Designing a minibinder against an ECF sigma factor

The target is the RNA polymerase sigma-70 factor (ECF subfamily) of Murimonas intestini.

Target sequence: MRNKKFVEVFERYQKLVMKLVYDKSSDMELAKEICQHTFFNYYLHMDKVKDELIKPWLIMTAKNAIVDNYRKITSRKECPLIHVENIALDYSVERCPERLVGKELSFRILEDLHKANVTWYEVIVAICIEELSHEEATKQLGCTDQVLRARLYRARKYIRKKYGKEYRDLF

Starting binder sequence: MSEEIDSLLELLDLMVRILGLDEREIDRLVERAAGVVARLAGGADPEFDRRAKAFARRAKRRVRERS

Modelled complex:
């Protein structure tokens, strides 16, 4: 049940998260540690993460962990697992409310996109969340650059119309 | 304070990418975010100003390359 779903998600996404962290850090040991931390946090919160949001949730969690660990490693040498775990707990206690509201709004947008047009969802996740190049995104999604650009434009038009004011009003 | 700046800049980058903000909109976003940092820091923050400027340059470059 819960553990079976966790193993399925881990097997499906572990390579994606490892690649993401390695591409940003160029450090295999750090990538392993951040990957472990990312999936540990997924296990803690998985009951609240909707299936269609698992991928973007994992990527955003890994990116946050990279930022926190890179700074700590460059300023002092410490055991990353202990400090990464504490940073993950701070992740649920937000000192900047605008960040928490913005993150929640982003997931609402992604959920709405998935319901509205899954091809729009896919290009937004690939380009905006995974930060793939157009070449990488077209290869992953099996479309031409022309189709990619058209879907991205339409997805952003939809998002701006429905959520633009709310996003701008965050600040 | 450095953690709050990093987290805020990551949110700003996500907003730029998801909405496809143009250069003027990026400048406006950074200006509004400076207000949040000033509230958290109790006044203007030179570290934020420096890093937000670098962020804005990178984001605007992406916009120019995609147009």
């Amino acid at each position: 049940m819960r553990n079976k779903k966790f193993v399925e998600v881990f097997e499906r996404y572990q390579k994606l998260v490892m690649k993401l962290v390695y591409d940003k850090s160029s450090d295999m040991e750090l990538a392993k540690e951040i990957c472990q931390h990312t999936f540990f946090n997924y296990y803690l919160h998985m009951d609240k993460v909707k299936d269609e949001l698992i991928k973007p949730w994992l990527i955003m969690t890994a990116k946050n962990a990279i930022v926190d660990n890179y700074r700590k490693i460059t300023s002092r040498k410490e055991c990353p697992l202990i400090h990464v775990e504490n940073i993950a707990l701070d992740y649920s206690v937000e000192r900047c409310p605008e960040r928490l509201v913005g993150k929640e709004l982003s997931f609402r947008i992604l959920e709405d996109l998935h319901k509205a047009n899954v091809t729009w969802y896919e290009v937004i996740v690939a380009i905006c969340i995974e930060e793939l190049s157009h070449e990488e995104a077209t290869k992953q999604l099996g479309c031409t650059d022309q189709v990619l650009r058209a879907r991205l434009y339409r997805a952003r038009k939809y998002i701006r119309k429905k959520y633009g004011k709310e996003y701008r009003d965050l600040f | 304070m450095s953690e709050e700046i990093d987290s805020l800049l990551e949110l700003l980058d996500l907003m730029v990418r998801i909405l496809g903000l143009d250069e003027r909109e990026i400048d406006r976003l950074v200006e509004r975010a400076a207000g949040v940092v000033a509230r958290l820091a109790g006044g203007a923050d030179p570290e934020f100003d420096r890093r937000a400027k670098a962020f804005a340059r990178r984001a605007k470059r992406r916009v120019r390359e995609r147009s």

All structures and outcomes here are computed predictions, and none has been confirmed by experiment.

Round 1 makes the replacement Leu11→Tyr in the binder's first helix. Against the target, it makes for a far worse predicted binder. Leu11 rests on the target's Gly102, and tyrosine keeps that contact while reaching the target's Leu170 and Phe171. However, binder Met15 loses Phe171, and binder Arg32 loses a hydrogen bond to the backbone of target Arg168. The large ring probably crowds its neighbors.

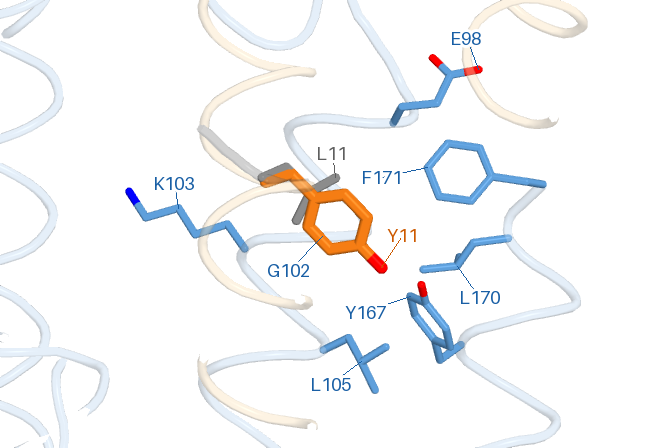
Leu11→Tyr, with the old side chain in gray, the new in orange, and target residues including Gly102, Leu170 and Phe171 in blue. The close-ups each come from a single predicted structure, whose polar contacts are dashed; some don't hold up in repeat predictions, and the text doesn't count them.

Round 2 tries Glu25→Gln in the second helix. Predicted affinity relative to the running best, still the starting design, falls sharply. Glu25 forms a salt bridge with the target's Arg160, whereas the glutamine variant cannot be placed reliably on the target. Glutamine is similar in size but neutral, so the charge seems to be what matters.

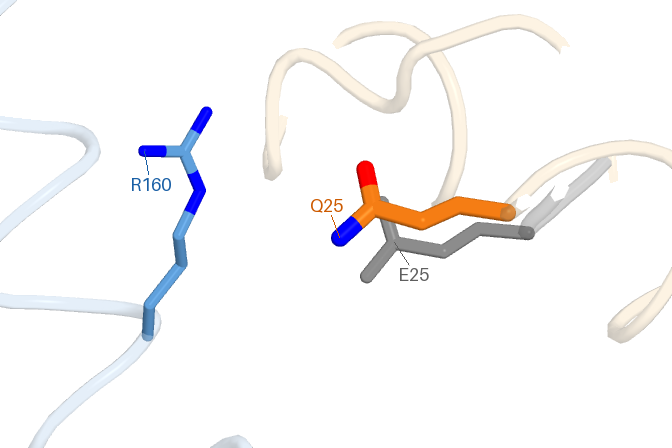
Glu25→Gln beside the target's Arg160.

In round 3, the Leu19→Phe variant is expected to gain affinity for the target. Leu19, at the end of the first helix, lies against the target's Arg160 and Tyr167 and makes a backbone hydrogen bond to Arg160. Phenylalanine preserves these and also reaches the target's Ile109, Ile159 and Tyr163, apparently filling a hydrophobic pocket more completely. This variant becomes the running best.

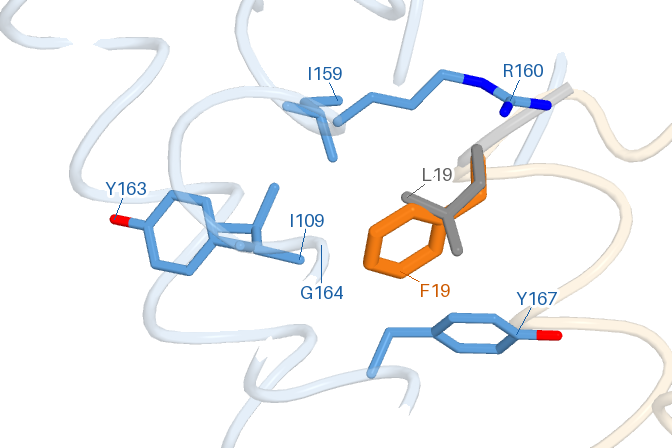
Leu19→Phe among target residues Ile109, Ile159, Arg160, Tyr163 and Tyr167.

What is modeled in round 4 is Leu11→Ile/Arg28→Glu, and it appears to enhance binding. Isoleucine touches the target's Arg99 and Gly102 just as leucine does, and position 28, in the second helix, has no lasting target contact before or after. Elsewhere, binder Glu10 gains a hydrogen bond to target Asn64, and binder Ser7 and Leu8 settle against target Cys96 and Glu98, although binder Arg39 loses its salt bridge to Glu98. The first helix may sit more snugly, but neither replacement can take sole credit. Both are carried into the running best.

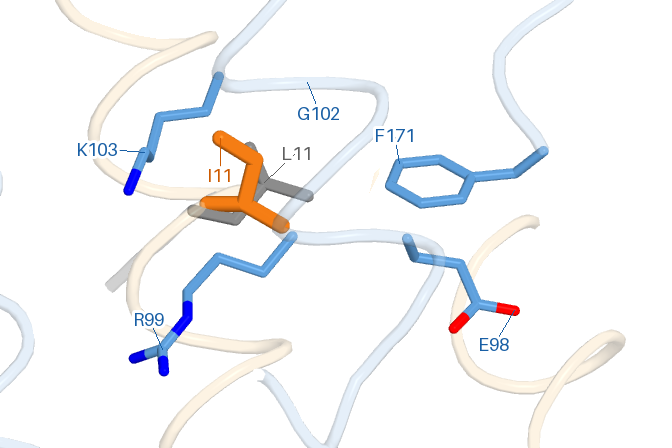
Leu11→Ile near the target's Glu98, Arg99 and Gly102.

Round 5 introduces Phe19→Trp/Gly20→Tyr, and the modeled interface binds far worse. The binder adopts a different pose, in which both positions give up their backbone hydrogen bonds to target Arg160. Trp19 now lies on the target's Phe10, Met18, Cys35 and Gln36, while Tyr20 grazes target Lys32. Tryptophan may overfill the original pocket, or the loop may need glycine's flexibility.

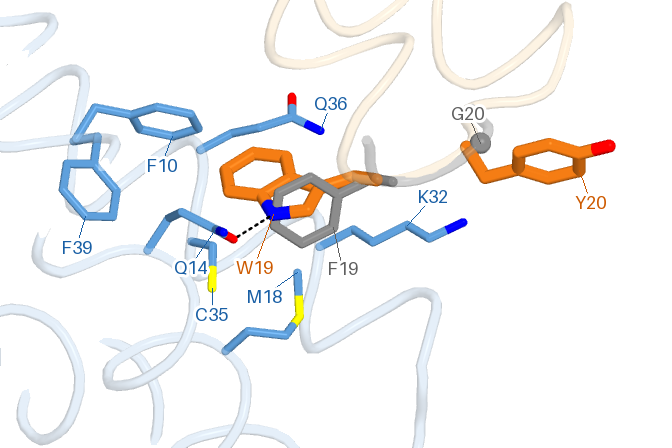
Phe19→Trp/Gly20→Tyr, with the old binder overlaid on the new pose, near target Phe10, Gln14, Met18 and Lys32.

Round 6 sets Ile18→Val against the running best, and the variant is predicted to bind more weakly. Ile18, late in the first helix, contacts the target's Ser106, Ile109, Cys128 and Ile159. Valine, a carbon smaller, retains only Ile109 and Ile159, which suggests that it leaves part of this surface uncovered.

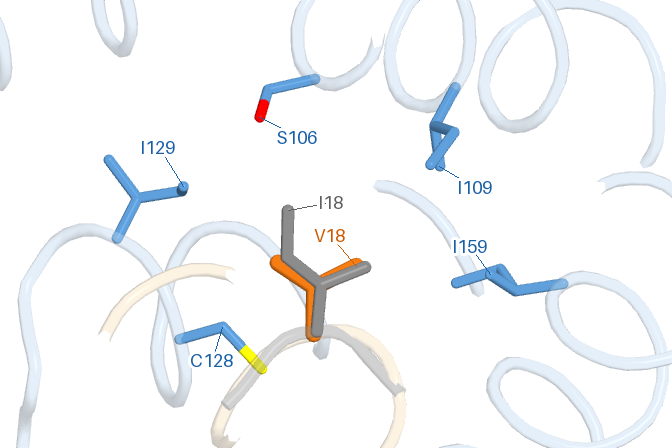
Ile18→Val among the target's Ser106, Ile109, Cys128 and Ile159.

In round 7, Asp6→Ser makes for an essentially unchanged binder in the prediction. In the running best, Asp6 of the first helix only brushes the target's Val67, Tyr70 and Arg71, and serine brushes Val67, so little seems to be at stake. The hydrogen bond from binder Glu10 to target Asn64 also disappears, suggesting that its loss alone need not be costly. The replacement is not kept.

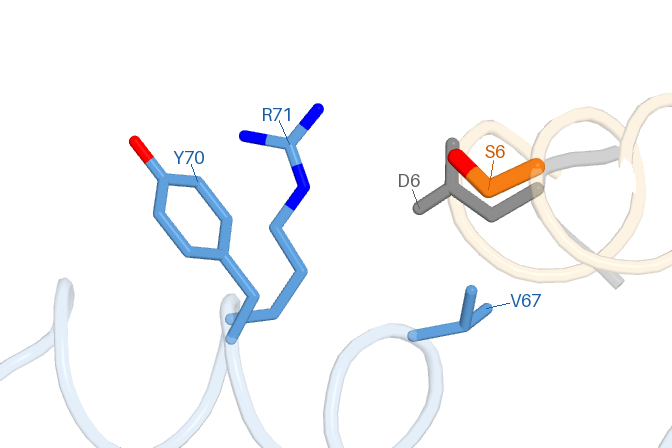
Asp6→Ser beside target residues Val67, Tyr70 and Arg71.

For the Leu8→Ala/Phe19→Leu variant of round 8, computed affinity falls steeply. Leu8, in the first helix, lies on the target's Glu98 and Phe171, while alanine scarcely reaches Phe171. Leucine at 19 gives up the target's Ile109, Ile159 and Tyr163. Undoing round 3 probably explains part of the fall, and the cost of alanine is not isolated.

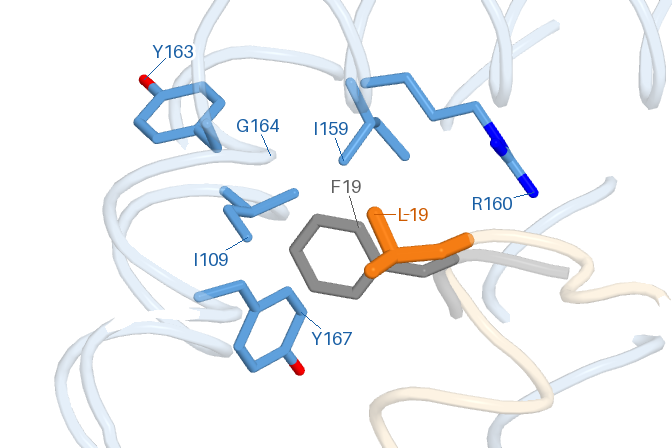
Phe19→Leu with the target's Ile109, Ile159, Tyr163 and Tyr167.

In round 9, the Ile11→Leu/Phe19→Met variant is predicted to lose affinity. Position 11 trades target Arg99 for target Glu98 and Phe171. Methionine at 19, like leucine, holds only the target's Arg160 and Tyr167. A flexible chain seems a poor substitute for the ring, though either replacement could contribute.

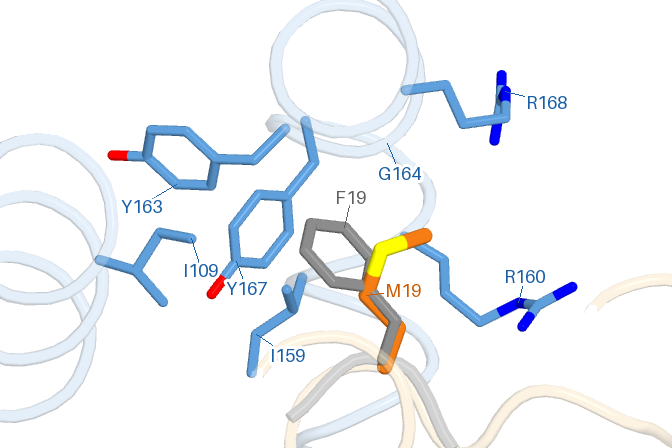
Phe19→Met with the target's Ile109, Ile159, Arg160 and Tyr167.

Round 10 models Ile18→Leu/Phe19→Met, which appears to impair binding severely. Leucine at 18 keeps target Cys128 and picks up target Tyr167, but leaves the target's Ser106, Ile109 and Ile159. With methionine at 19, neither position now covers Ile109 or Ile159, a plausible reason for so large a loss.

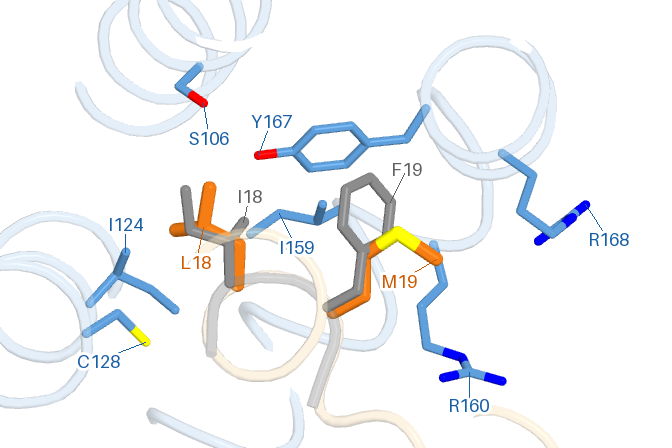
Ile18→Leu/Phe19→Met among target residues Ser106, Cys128, Ile159 and Tyr167.

With Met15→Trp in round 11, the interface is predicted to bind worse. Met15, in the first helix, rests on the target's Tyr167 and Leu170. Tryptophan adds the target's Gly102, Leu105 and Phe171 and a hydrogen bond to its Ser106, yet binder Ser7 and Leu8 lose their contacts with target Cys96 and Glu98. The bulky ring may gain local contacts at the expense of the rest of the helix.

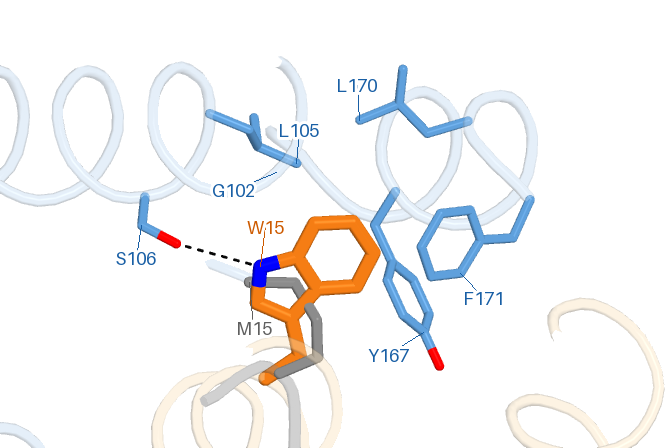
Met15→Trp near the target's Leu105, Ser106, Tyr167 and Leu170.

Round 12 compares Glu10→Phe/Phe19→Met with the running best, and the variant is expected to bind more weakly. Glu10, in the first helix, hydrogen bonds to target Asn64 and forms a salt bridge with target Arg99. Phenylalanine can do neither and simply leans on the target's Lys63 and Asn64. Met19 again misses much of the pocket, so the loss cannot be assigned to position 10.

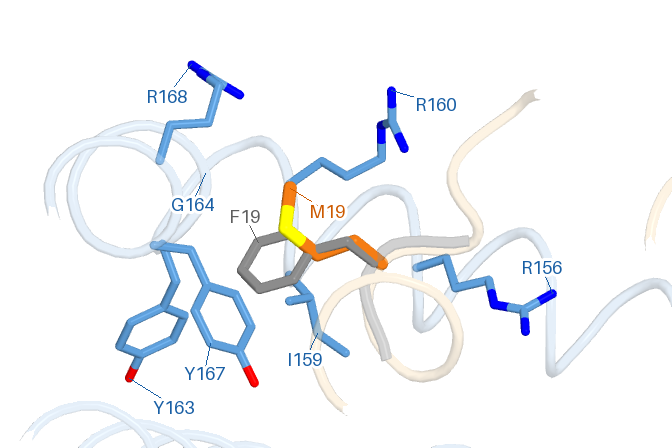
Phe19→Met beside target residues Ile159, Arg160, Tyr163 and Tyr167.

In round 13, Phe19→His makes for a much worse predicted binder. Histidine keeps contact with the target's Ile159 and Tyr167 and the backbone hydrogen bond to Arg160, but no longer reaches target Ile109 or Tyr163. A smaller, more polar ring apparently suits this hydrophobic site poorly.

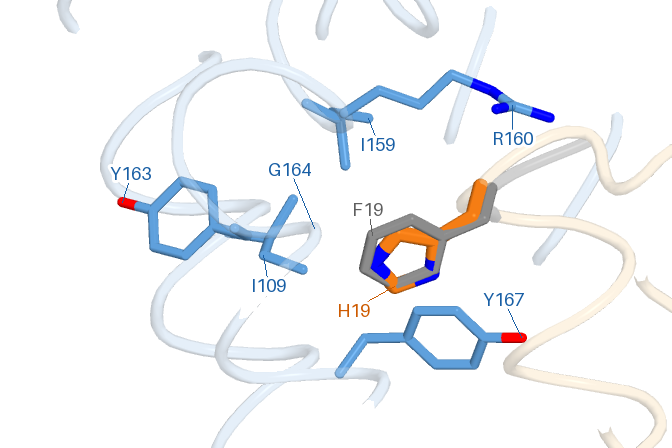
Phe19→His among the target's Ile109, Ile159, Tyr163 and Tyr167.

For Ile18→Val/Arg32→Gln in round 14, modeled affinity drops far below that of the running best. Valine again loses target Ser106 and Cys128. In the second helix, Arg32 hydrogen bonds to target Tyr167, whereas glutamine bonds to the backbone of target Arg168. Since valine alone costs less in round 6, removing the arginine probably adds to the damage.

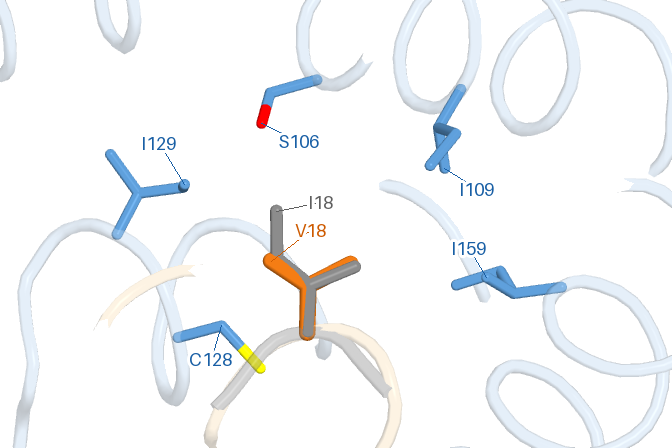
Ile18→Val with target residues Ser106, Ile109, Cys128 and Ile159.

The Phe19→Glu variant of round 15 is predicted to lose a great deal of affinity. Glutamate forms a salt bridge with target Arg168 but abandons the target's Ile109, Ile159 and Tyr163. The new charge pair seems unable to repay the lost hydrophobic packing.

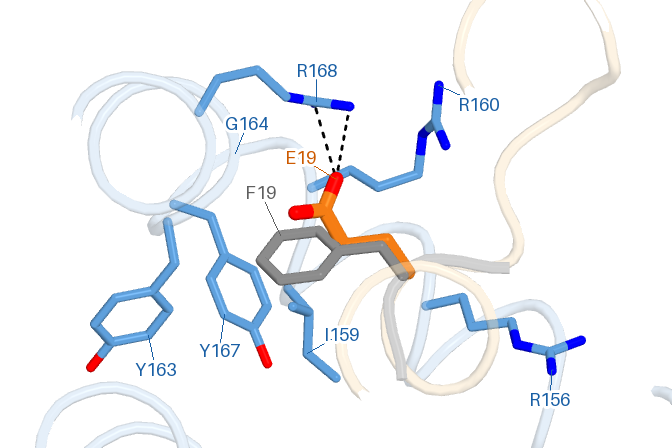
Phe19→Glu near the target's Arg160, Tyr163, Tyr167 and Arg168.

What is modeled in round 16 is Leu14→Met, and it appears to impair binding greatly. Leu14, in the first helix, only skims the target's Met60, Ser106, Cys128 and Ile129, while methionine settles on Met60. Binder Leu8 loses target Glu98, and binder Glu10 loses target Asn64. These modest changes do not explain the size of the effect.

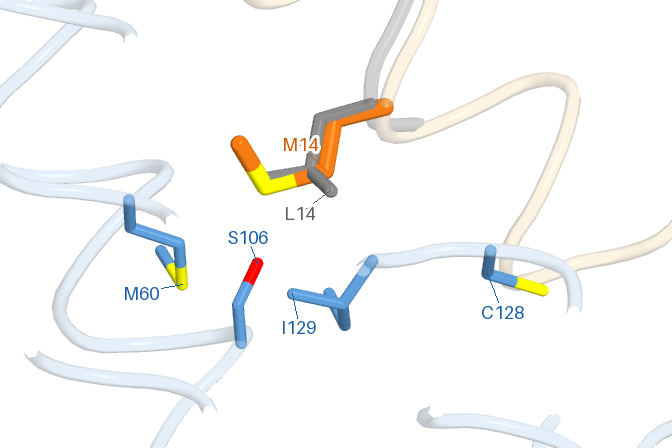
Leu14→Met among the target's Met60, Ser106, Cys128 and Ile129.

The best design overall is that of round 4, which carries Leu11→Ile/Leu19→Phe/Arg28→Glu. Its interface is modeled with confidence, and it is predicted to bind far better than the starting design.

Final binder sequence: MSEEIDSLLEILDLMVRIFGLDEREIDELVERAAGVVARLAGGADPEFDRRAKAFARRAKRRVRERS

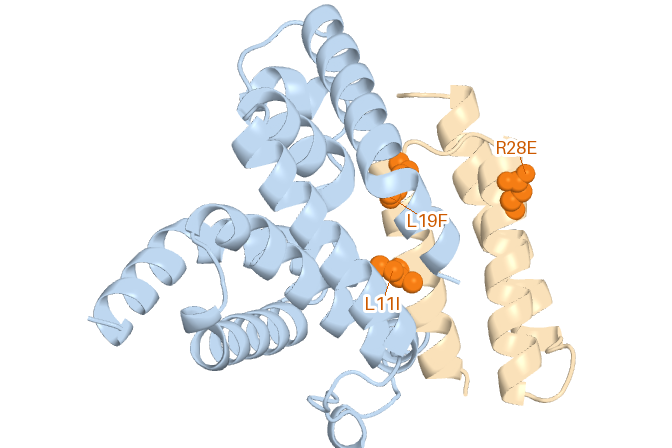
The whole final complex, with the target in pale blue, the binder in pale orange, and binder side chains Ile11, Phe19 and Glu28 as orange spheres.

The predictions favor a binder whose first helix ends in closely fitted hydrophobic side chains, with isoleucine at 18 and phenylalanine at 19 covering the target's Ile109 and Ile159. Beside them, they favor a negative charge at binder position 25 to pair with target Arg160, which also holds the binder's backbone at Phe19 and Gly20. Along the first helix, medium-sized hydrophobic residues fare best among those tried: isoleucine or leucine at 11, leucine at 14 and methionine at 15. Binder Arg32 is probably worth keeping, while the evidence for Leu8, Glu10, Gly20 and Glu28 comes only from paired replacements. Position 6 tolerates serine.

The predictions disfavor neutralizing Glu25, shortening Ile18, and putting an aliphatic, polar or charged side chain at 19. They also disfavor large rings at 11 or 15, even though those rings touch more of the target.